The starting design is a 74-residue minibinder with three helices, and it has no reliably predicted way of sitting on its target, a DUF5082 domain-containing protein from Gammaproteobacteria.

Target sequence: MSVPLNINLIIPFKDNKAGRLNLYRKEIEAFKEMLGQRVEELKEELVSLFGENFELTLAARSDGNSRKYYWRFKSSKRDRKYNRLHADSIVEYLRVFDDERKLRLKETEEELIYINANLKLIKGMLDSIDQAVDEKAELRSAII

Starting binder: SEDELEIYIILFLGAVRAMEALGASHHFLEAMKLGMKFQEQRKELVEKKGITDPDEVEAEVNKRMDEFVSKYKN

Here is the predicted structure of the unmutated complex.
């Protein structure tokens, strides 16, 4: 169930904490999806600025709660790796582009750096919430 | 500790709250930078000022969020 973020629901853990952790988890997941939507907007901006023949795009690597975005060539004939903007293959590809376009790519990379930093914080929080929820469920099931 | 986890989440969600209040992608980079600063804020509040009560942390987060939002609405 998707629930809009509601920051007024930030409440201490002490009462009914398993339910609150699940609510926090939903809020954090909504932010994670907002970051993904921003990356989709950045991809659209690249097409608008450079045209459909521009060979670079942005792509995610994901595993569990982890997600990280990189540059990637659309064609496997060049380089199949997930790259940072400064990778040798990308620098070579960009040699023919003017400085204004290169500046726009650097600005996109800066935004991607911050998106990825936030995704790393999100992973840590989701993992910690998942562990806390599991430990509380184990306690409730314990014969004591 | 559960208080440490809760303080961590409260600080992060303060940054998310600021982004929600602004409602515009034009400020997205600045809001993400705020999210990156929450660990520095935690160190400041807890380690330097000795504020360890989650309720006091939440009050300070609300104040900083309001200041941040005010900066970009004017």
């Amino acid at each position: 169930m998707s629930v809009p973020l509601n920051i007024n629901l930030i409440i201490p853990f002490k009462d009914n904490k398993a339910g609150r952790l699940n609510l926090y988890r939903k809020e954090i997941e909504a932010f994670k999806e907002m970051l993904g939507q921003r990356v989709e907007e950045l991809k659209e901006e690249l097409v608008s600025l450079f045209g459909e023949n521009f060979e670079l795009t942005l792509a995610a690597r994901s595993d569990g709660n982890s997600r990280k975005y990189y540059w990637r060539f659309k064609s496997s004939k060049r380089d199949r790796k997930y790259n940072r903007l400064h990778a040798d293959s990308i620098v070579e590809y960009l040699r023919v582009f003017d400085d204004e376009r290169k500046l726009r790519l650097k600005e996109t990379e800066e935004e991607l750096i911050y998106i990825n930093a936030n995704l790393k914080l999100i992973k840590g929080m989701l993992d910690s919430i998942d562990q806390a929820v599991d430990e509380k469920a184990e306690l409730r099931s314990a014969i004591i | 500790s559960e208080d440490e986890l809760e303080i961590y989440i409260i600080l992060f969600l303060g940054a998310v709250r600021a982004m929600e209040a602004l409602g515009a992608s034009h400020h997205f980079l600045e809001a993400m930078k705020l999210g990156m600063k929450f660990q520095e804020q935690r160190k400041e509040l807890v380690e330097k000022k000795g504020i360890t009560d989650p309720d006091e942390v939440e009050a300070e987060v609300n104040k900083r969020m309001d200041e941040f939002v005010s900066k970009y609405k004017n």

Every structure here, and every gain or loss in binding, is a computed estimate rather than a measurement. Each mutant is built on the best design so far, called the parent, and compared with it.

## Mutant 1: F38N

Does F38N compromise predicted binding relative to the parent? Yes, it does. An aromatic side chain on the binder's second helix becomes a small polar amide. Neither version docks convincingly, so contacts cannot explain the drop.

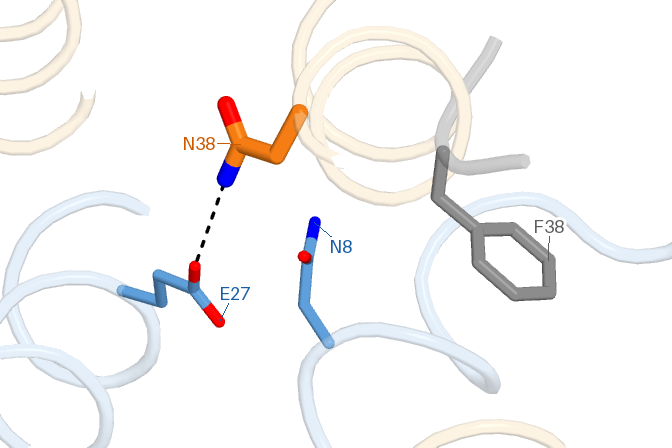
F38N near target Asn8 and Glu27, with the old binder laid onto the new pose, the old side chain gray, the new one orange and target residues blue. These views use one predicted model apiece and draw its polar contacts as dashes; a bond that most other predictions lack is treated as absent in the text.

## Mutant 2: L13A

Is the L13A mutant predicted to be a weaker or stronger partner for the target? Weaker, it appears. Trimming binder Leu13 to a methyl group removes hydrophobic surface from the first helix. That may matter, but the placement is uncertain before and after.

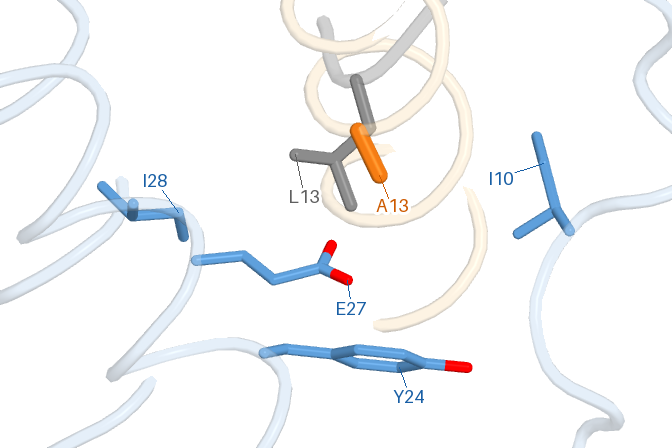
L13A with target Ile10, Tyr24, Glu27 and Ile28.

## Mutant 3: E6Q and E58I

Do E6Q and E58I make this a weaker binder in the model? Yes, weaker. The binder loses negative charges from its first and third helices and still finds no settled position. Neither mutation can be singled out.

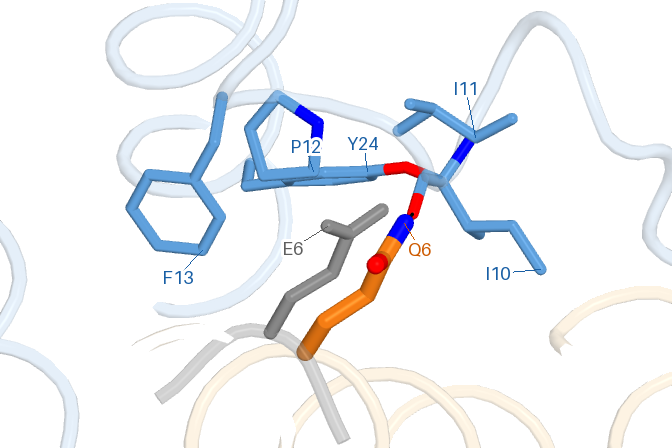
E6Q with target Ile10, Ile11, Pro12, Phe13 and Tyr24.

## Mutant 4: I10W

Is predicted binding better after I10W, or not? It is worse. Tryptophan puts a broad ring system in place of the branched Ile10 on the binder's first helix. The added bulk yields no dependable pose, leaving the cause open.

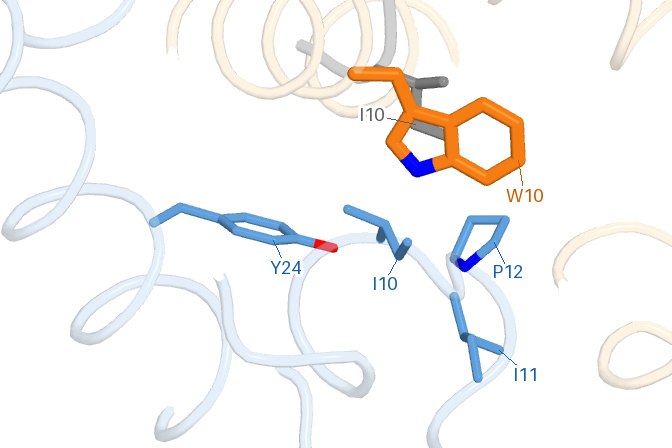
I10W with target Ile10, Ile11, Pro12 and Tyr24.

## Mutant 5: L5A, L29I and M32N

Hypothetically, would L5A, L29I and M32N make binding worse or better? Worse, by the prediction. Binder Leu5 shrinks on the first helix, while on the second Leu29 changes shape and Met32 turns polar. Lost hydrophobic surface is a possible cause, though the docking remains too uncertain to tell.

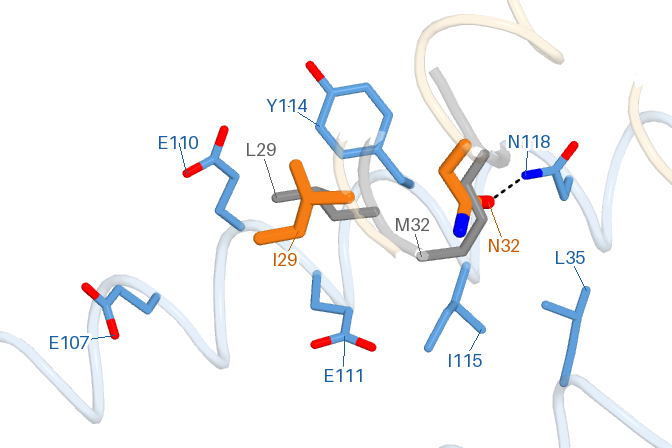
M32N and L29I with target Leu35, Glu110, Glu111, Tyr114, Ile115 and Asn118.

## Mutant 6: G14R, V16F and M19Y

Could you tell me whether G14R, V16F and M19Y improve the predicted affinity? No, it drops. The binder's first helix takes on a long charged side chain and two aromatic rings. These could crowd the fold or the interface, but there is no trustworthy complex in which to check.

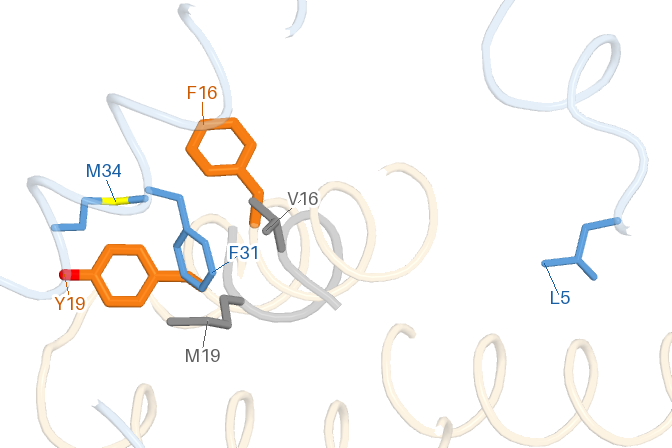
V16F and M19Y with target Leu5, Phe31 and Met34.

## Mutant 7: M19E, M32V and D55E

Do M19E, M32V and D55E compromise modelled binding? Yes, they do. Binder Met19 becomes charged, Met32 becomes shorter and branched, and Asp55 on the third helix lengthens while keeping its charge. The pose stays unresolved, and the starting design remains the parent.

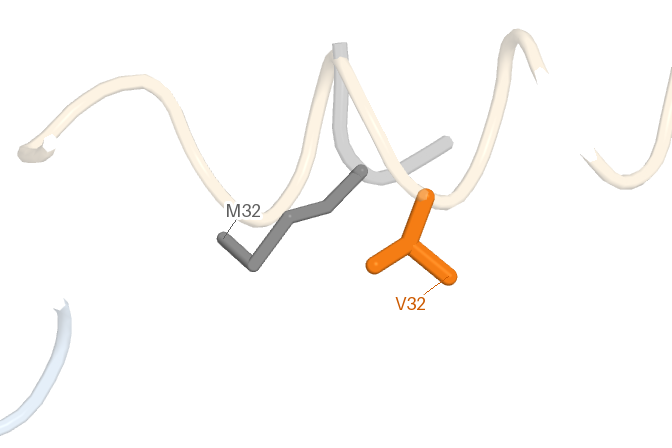
M32V, with the old binder laid onto the new pose and no target residue close enough to draw.

## Mutant 8: E2Q and N62D

Is the mutant with E2Q and N62D a weaker or stronger partner in the prediction? Far stronger, it appears, and the binder now takes up a well-defined position. Gln2, at the start of its first helix, lies against target Lys17 and Leu21 and forms hydrogen bonds to the Lys17 backbone and to Lys136. Asp62, on the binder's third helix, makes no lasting contact.

Glutamine's amide can donate a hydrogen bond to a backbone carbonyl, which a charged glutamate cannot, and this may outweigh glutamate's attraction to the lysines. The contacts point to Gln2, but the mutations are not separated. Both are carried forward.

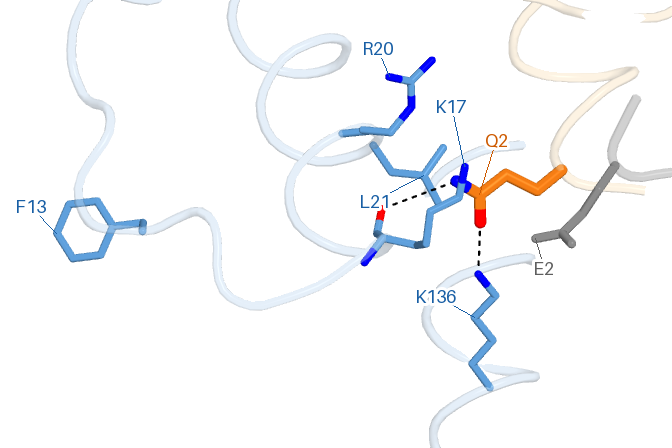
E2Q with target Phe13, Lys17, Arg20, Leu21 and Lys136.

## Mutant 9: Q2E, A18V and E20N

Do Q2E, A18V and E20N weaken the computed binding? Yes, greatly, and the defined pose disappears. In the parent, binder Gln2 engages target Lys17, Leu21 and Lys136. Further along the same helix, Ala18 has no persistent contact and Glu20 only grazes target Val3, Leu5, Asn6 and Met34. Losing the Gln2 amide is the likeliest cause, though it is not isolated here.

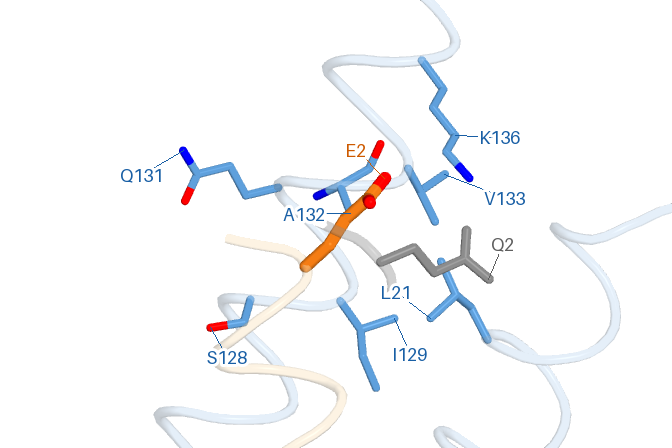
Q2E laid onto the parent's pose, with target Leu21, Ser128, Ile129, Ala132 and Lys136.

## Mutant 10: A18V

Is modelled binding better after A18V alone, or not? Much better. Neither alanine nor valine at binder position 18 keeps in touch with the target. Elsewhere, binder Phe28 comes to rest on target Ile115, while binder Glu6 loses its hydrogen bond to target Tyr24.

The effect seems indirect: valine's extra bulk may adjust how the binder's helices fit together. The result also suggests that the previous loss comes from Q2E, E20N or both. This mutant becomes the parent.

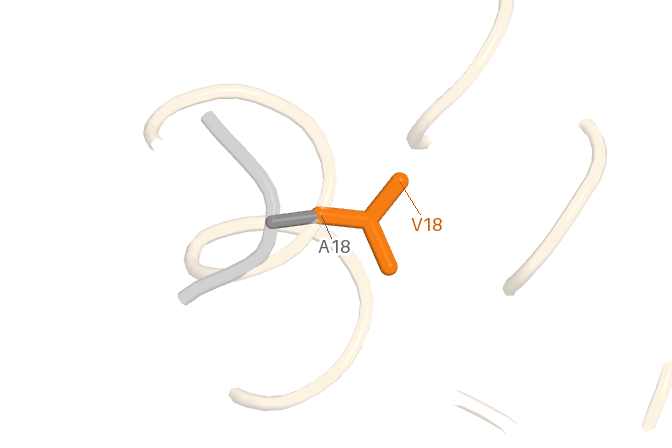
A18V, with no target residue close enough to draw.

## Mutant 11: M19L, H27K and K33W

Would M19L, H27K and K33W be expected to make binding worse or better? Far worse, with no reliable pose left. In the parent, binder Met19 nestles against target Phe31 and Met34, and His27, in a loop, brushes target Arg38 and Glu111. Binder Lys33 forms a salt bridge with target Glu110 and leans on Tyr114.

Tryptophan cannot keep that salt bridge, leucine has less reach than methionine, and a lysine near Arg38 could be repelled. Any of these may contribute.

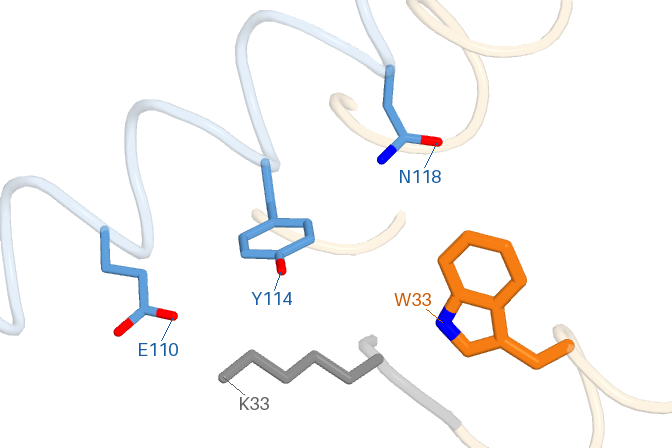
K33W laid onto the parent's pose, with target Glu110, Tyr114 and Asn118.

## Mutant 12: G23L

Can you say whether G23L improves the computed affinity? No, it falls sharply. Gly23, late in the binder's first helix, has no stable contact, whereas leucine presses on target Met34. Binder Glu20 also reaches Met34, and binder Met32 gains contact with target Leu35 and a backbone hydrogen bond to Asn118.

In exchange, binder Phe12 leaves target Leu121, binder Met19 leaves Met34, and the salt bridge from binder Arg17 to target Glu27 breaks. In this parent, leucine seems to shift the interface at the expense of more useful contacts.

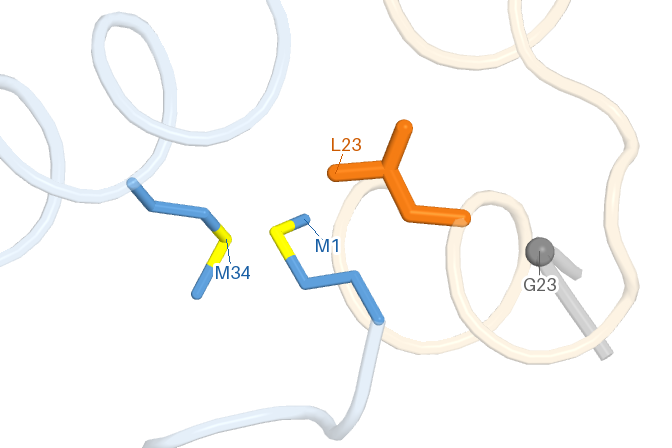
G23L with target Met1 and Met34.

## Mutant 13: Q2E, L5F and L29A

Do Q2E, L5F and L29A compromise predicted binding? Yes, severely, and the docking becomes uncertain. In the parent, binder Gln2 contacts target Lys17, Leu21 and Lys136, binder Leu5 sits against Ser128 and Ile129, and binder Leu29 covers Glu110, Glu111 and Tyr114.

Phenylalanine may be too bulky for its site and alanine too small for its own. Glutamate at position 2 again accompanies an unresolved pose, but the blame cannot be divided.

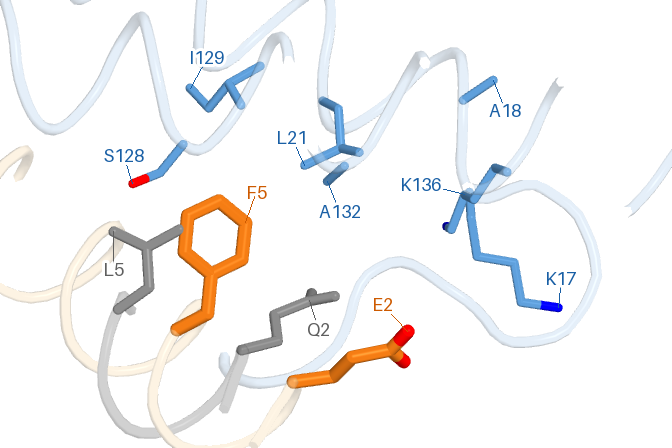
L5F and Q2E with target Lys17, Leu21, Ser128, Ile129 and Lys136.

## Mutant 14: V16E

Is the V16E mutant modelled as a weaker or stronger partner? Much weaker, it appears. Val16, on the binder's first helix, rests against target Phe31, and with glutamate there the binder no longer holds a clear position. Burying a carboxylate against this hydrophobic patch probably costs too much lost hydration.

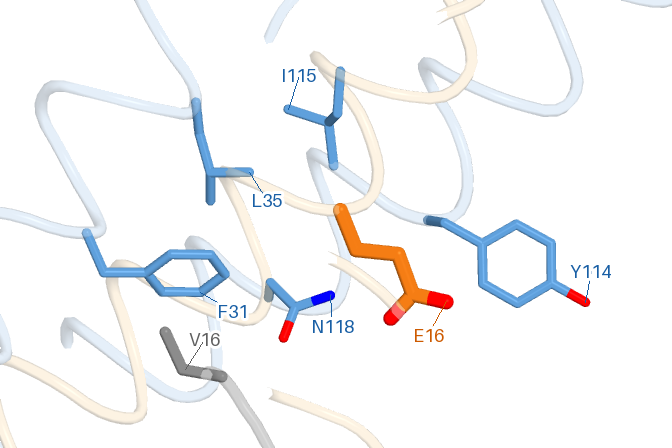
V16E laid onto the parent's pose, with target Phe31, Leu35, Tyr114, Ile115 and Asn118.

## Mutant 15: I9L

Does I9L make this a weaker binder in the prediction? Yes, far weaker. Ile9, on the binder's first helix, fits among target Tyr24, Ile28, Met125 and Ile129, but the leucine mutant has no convincing placement. Leucine is the same size and similarly hydrophobic, yet branches one carbon farther out, so this pocket appears to be selective about shape.

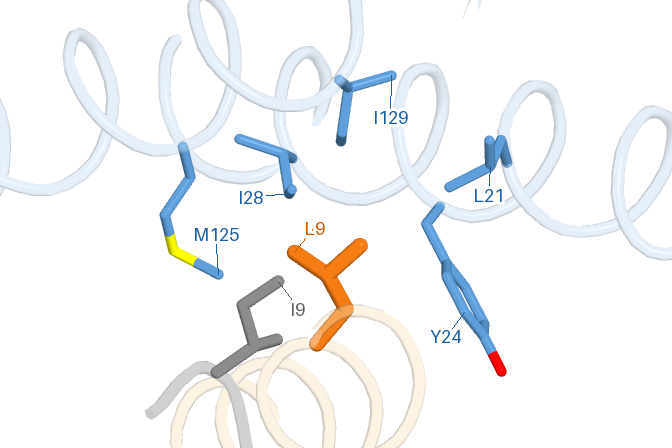
I9L with target Leu21, Tyr24, Ile28, Met125 and Ile129.

## Mutant 16: G23L, A24E and Q39F

Is predicted binding better after G23L, A24E and Q39F, or not? Better, yes. Binder Leu23 only skims target Met34 this time, and neither position 24 nor position 39, on the second helix, holds a target contact before or after. Binder Glu20 settles onto Met34, and binder Phe28 trades target Ile115 for Leu35 and Glu111.

Since G23L alone is strongly unfavorable in the same parent, A24E, Q39F or both apparently change how the leucine is accommodated. The contacts do not reveal how. All three mutations are kept.

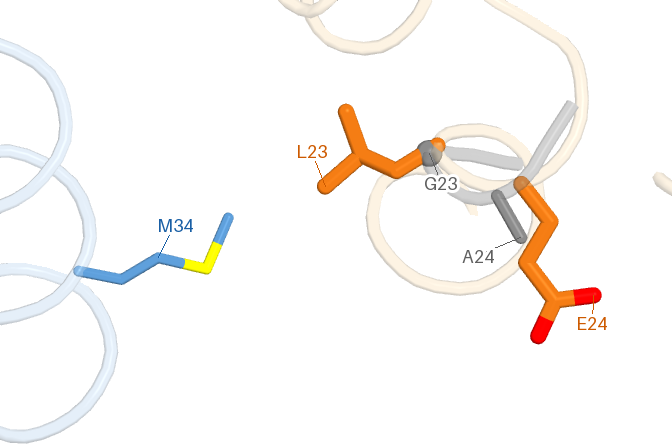
G23L and A24E with target Met34.

## What the target favors

Mutant 16 is the best design overall, with a confidently modelled interface and far better predicted binding than the start. It carries E2Q, A18V, G23L, A24E, Q39F and N62D.

Its sequence: SQDELEIYIILFLGAVRVMEALLESHHFLEAMKLGMKFFEQRKELVEKKGITDPDEVEAEVDKRMDEFVSKYKN

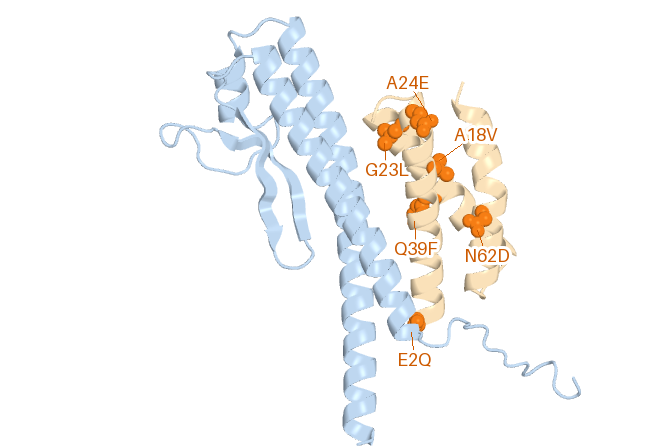
The whole final complex, with the target pale blue, the binder pale orange and side chains that differ from the start as orange spheres.

The predictions favor a hydrophobic face on the binder's first helix. Ile9 fills the pocket of target Tyr24, Ile28, Met125 and Ile129, while Phe12 meets Phe31, Leu121, Ile122 and Met125. Binder Val16 and Met19 also cover Phe31, and Leu5, Tyr8, Ile10 and Leu13 extend the face. From the second helix, Phe28 lies against target Met34, Leu35, Arg38 and Glu111, and Leu29, Met32 and Met36 gather around target Tyr114.

Around this core, the models favor a neutral amide at binder position 2, beside target Lys17 and Lys136, and complementary charges: binder Glu6 and Asp55 with target Arg20, binder Arg17 with target Glu27, and binder Lys33 with target Glu110. Most of these contacts are not tested individually. Residues with no steady target contact matter too, as the predicted gain from Val18 shows.

The clearest things to avoid, by these predictions, are leucine at position 9, glutamate at 16, and leucine at 23 without its accompanying mutations. Glutamate at position 2 also looks unfavorable, although that evidence comes only from combined mutations.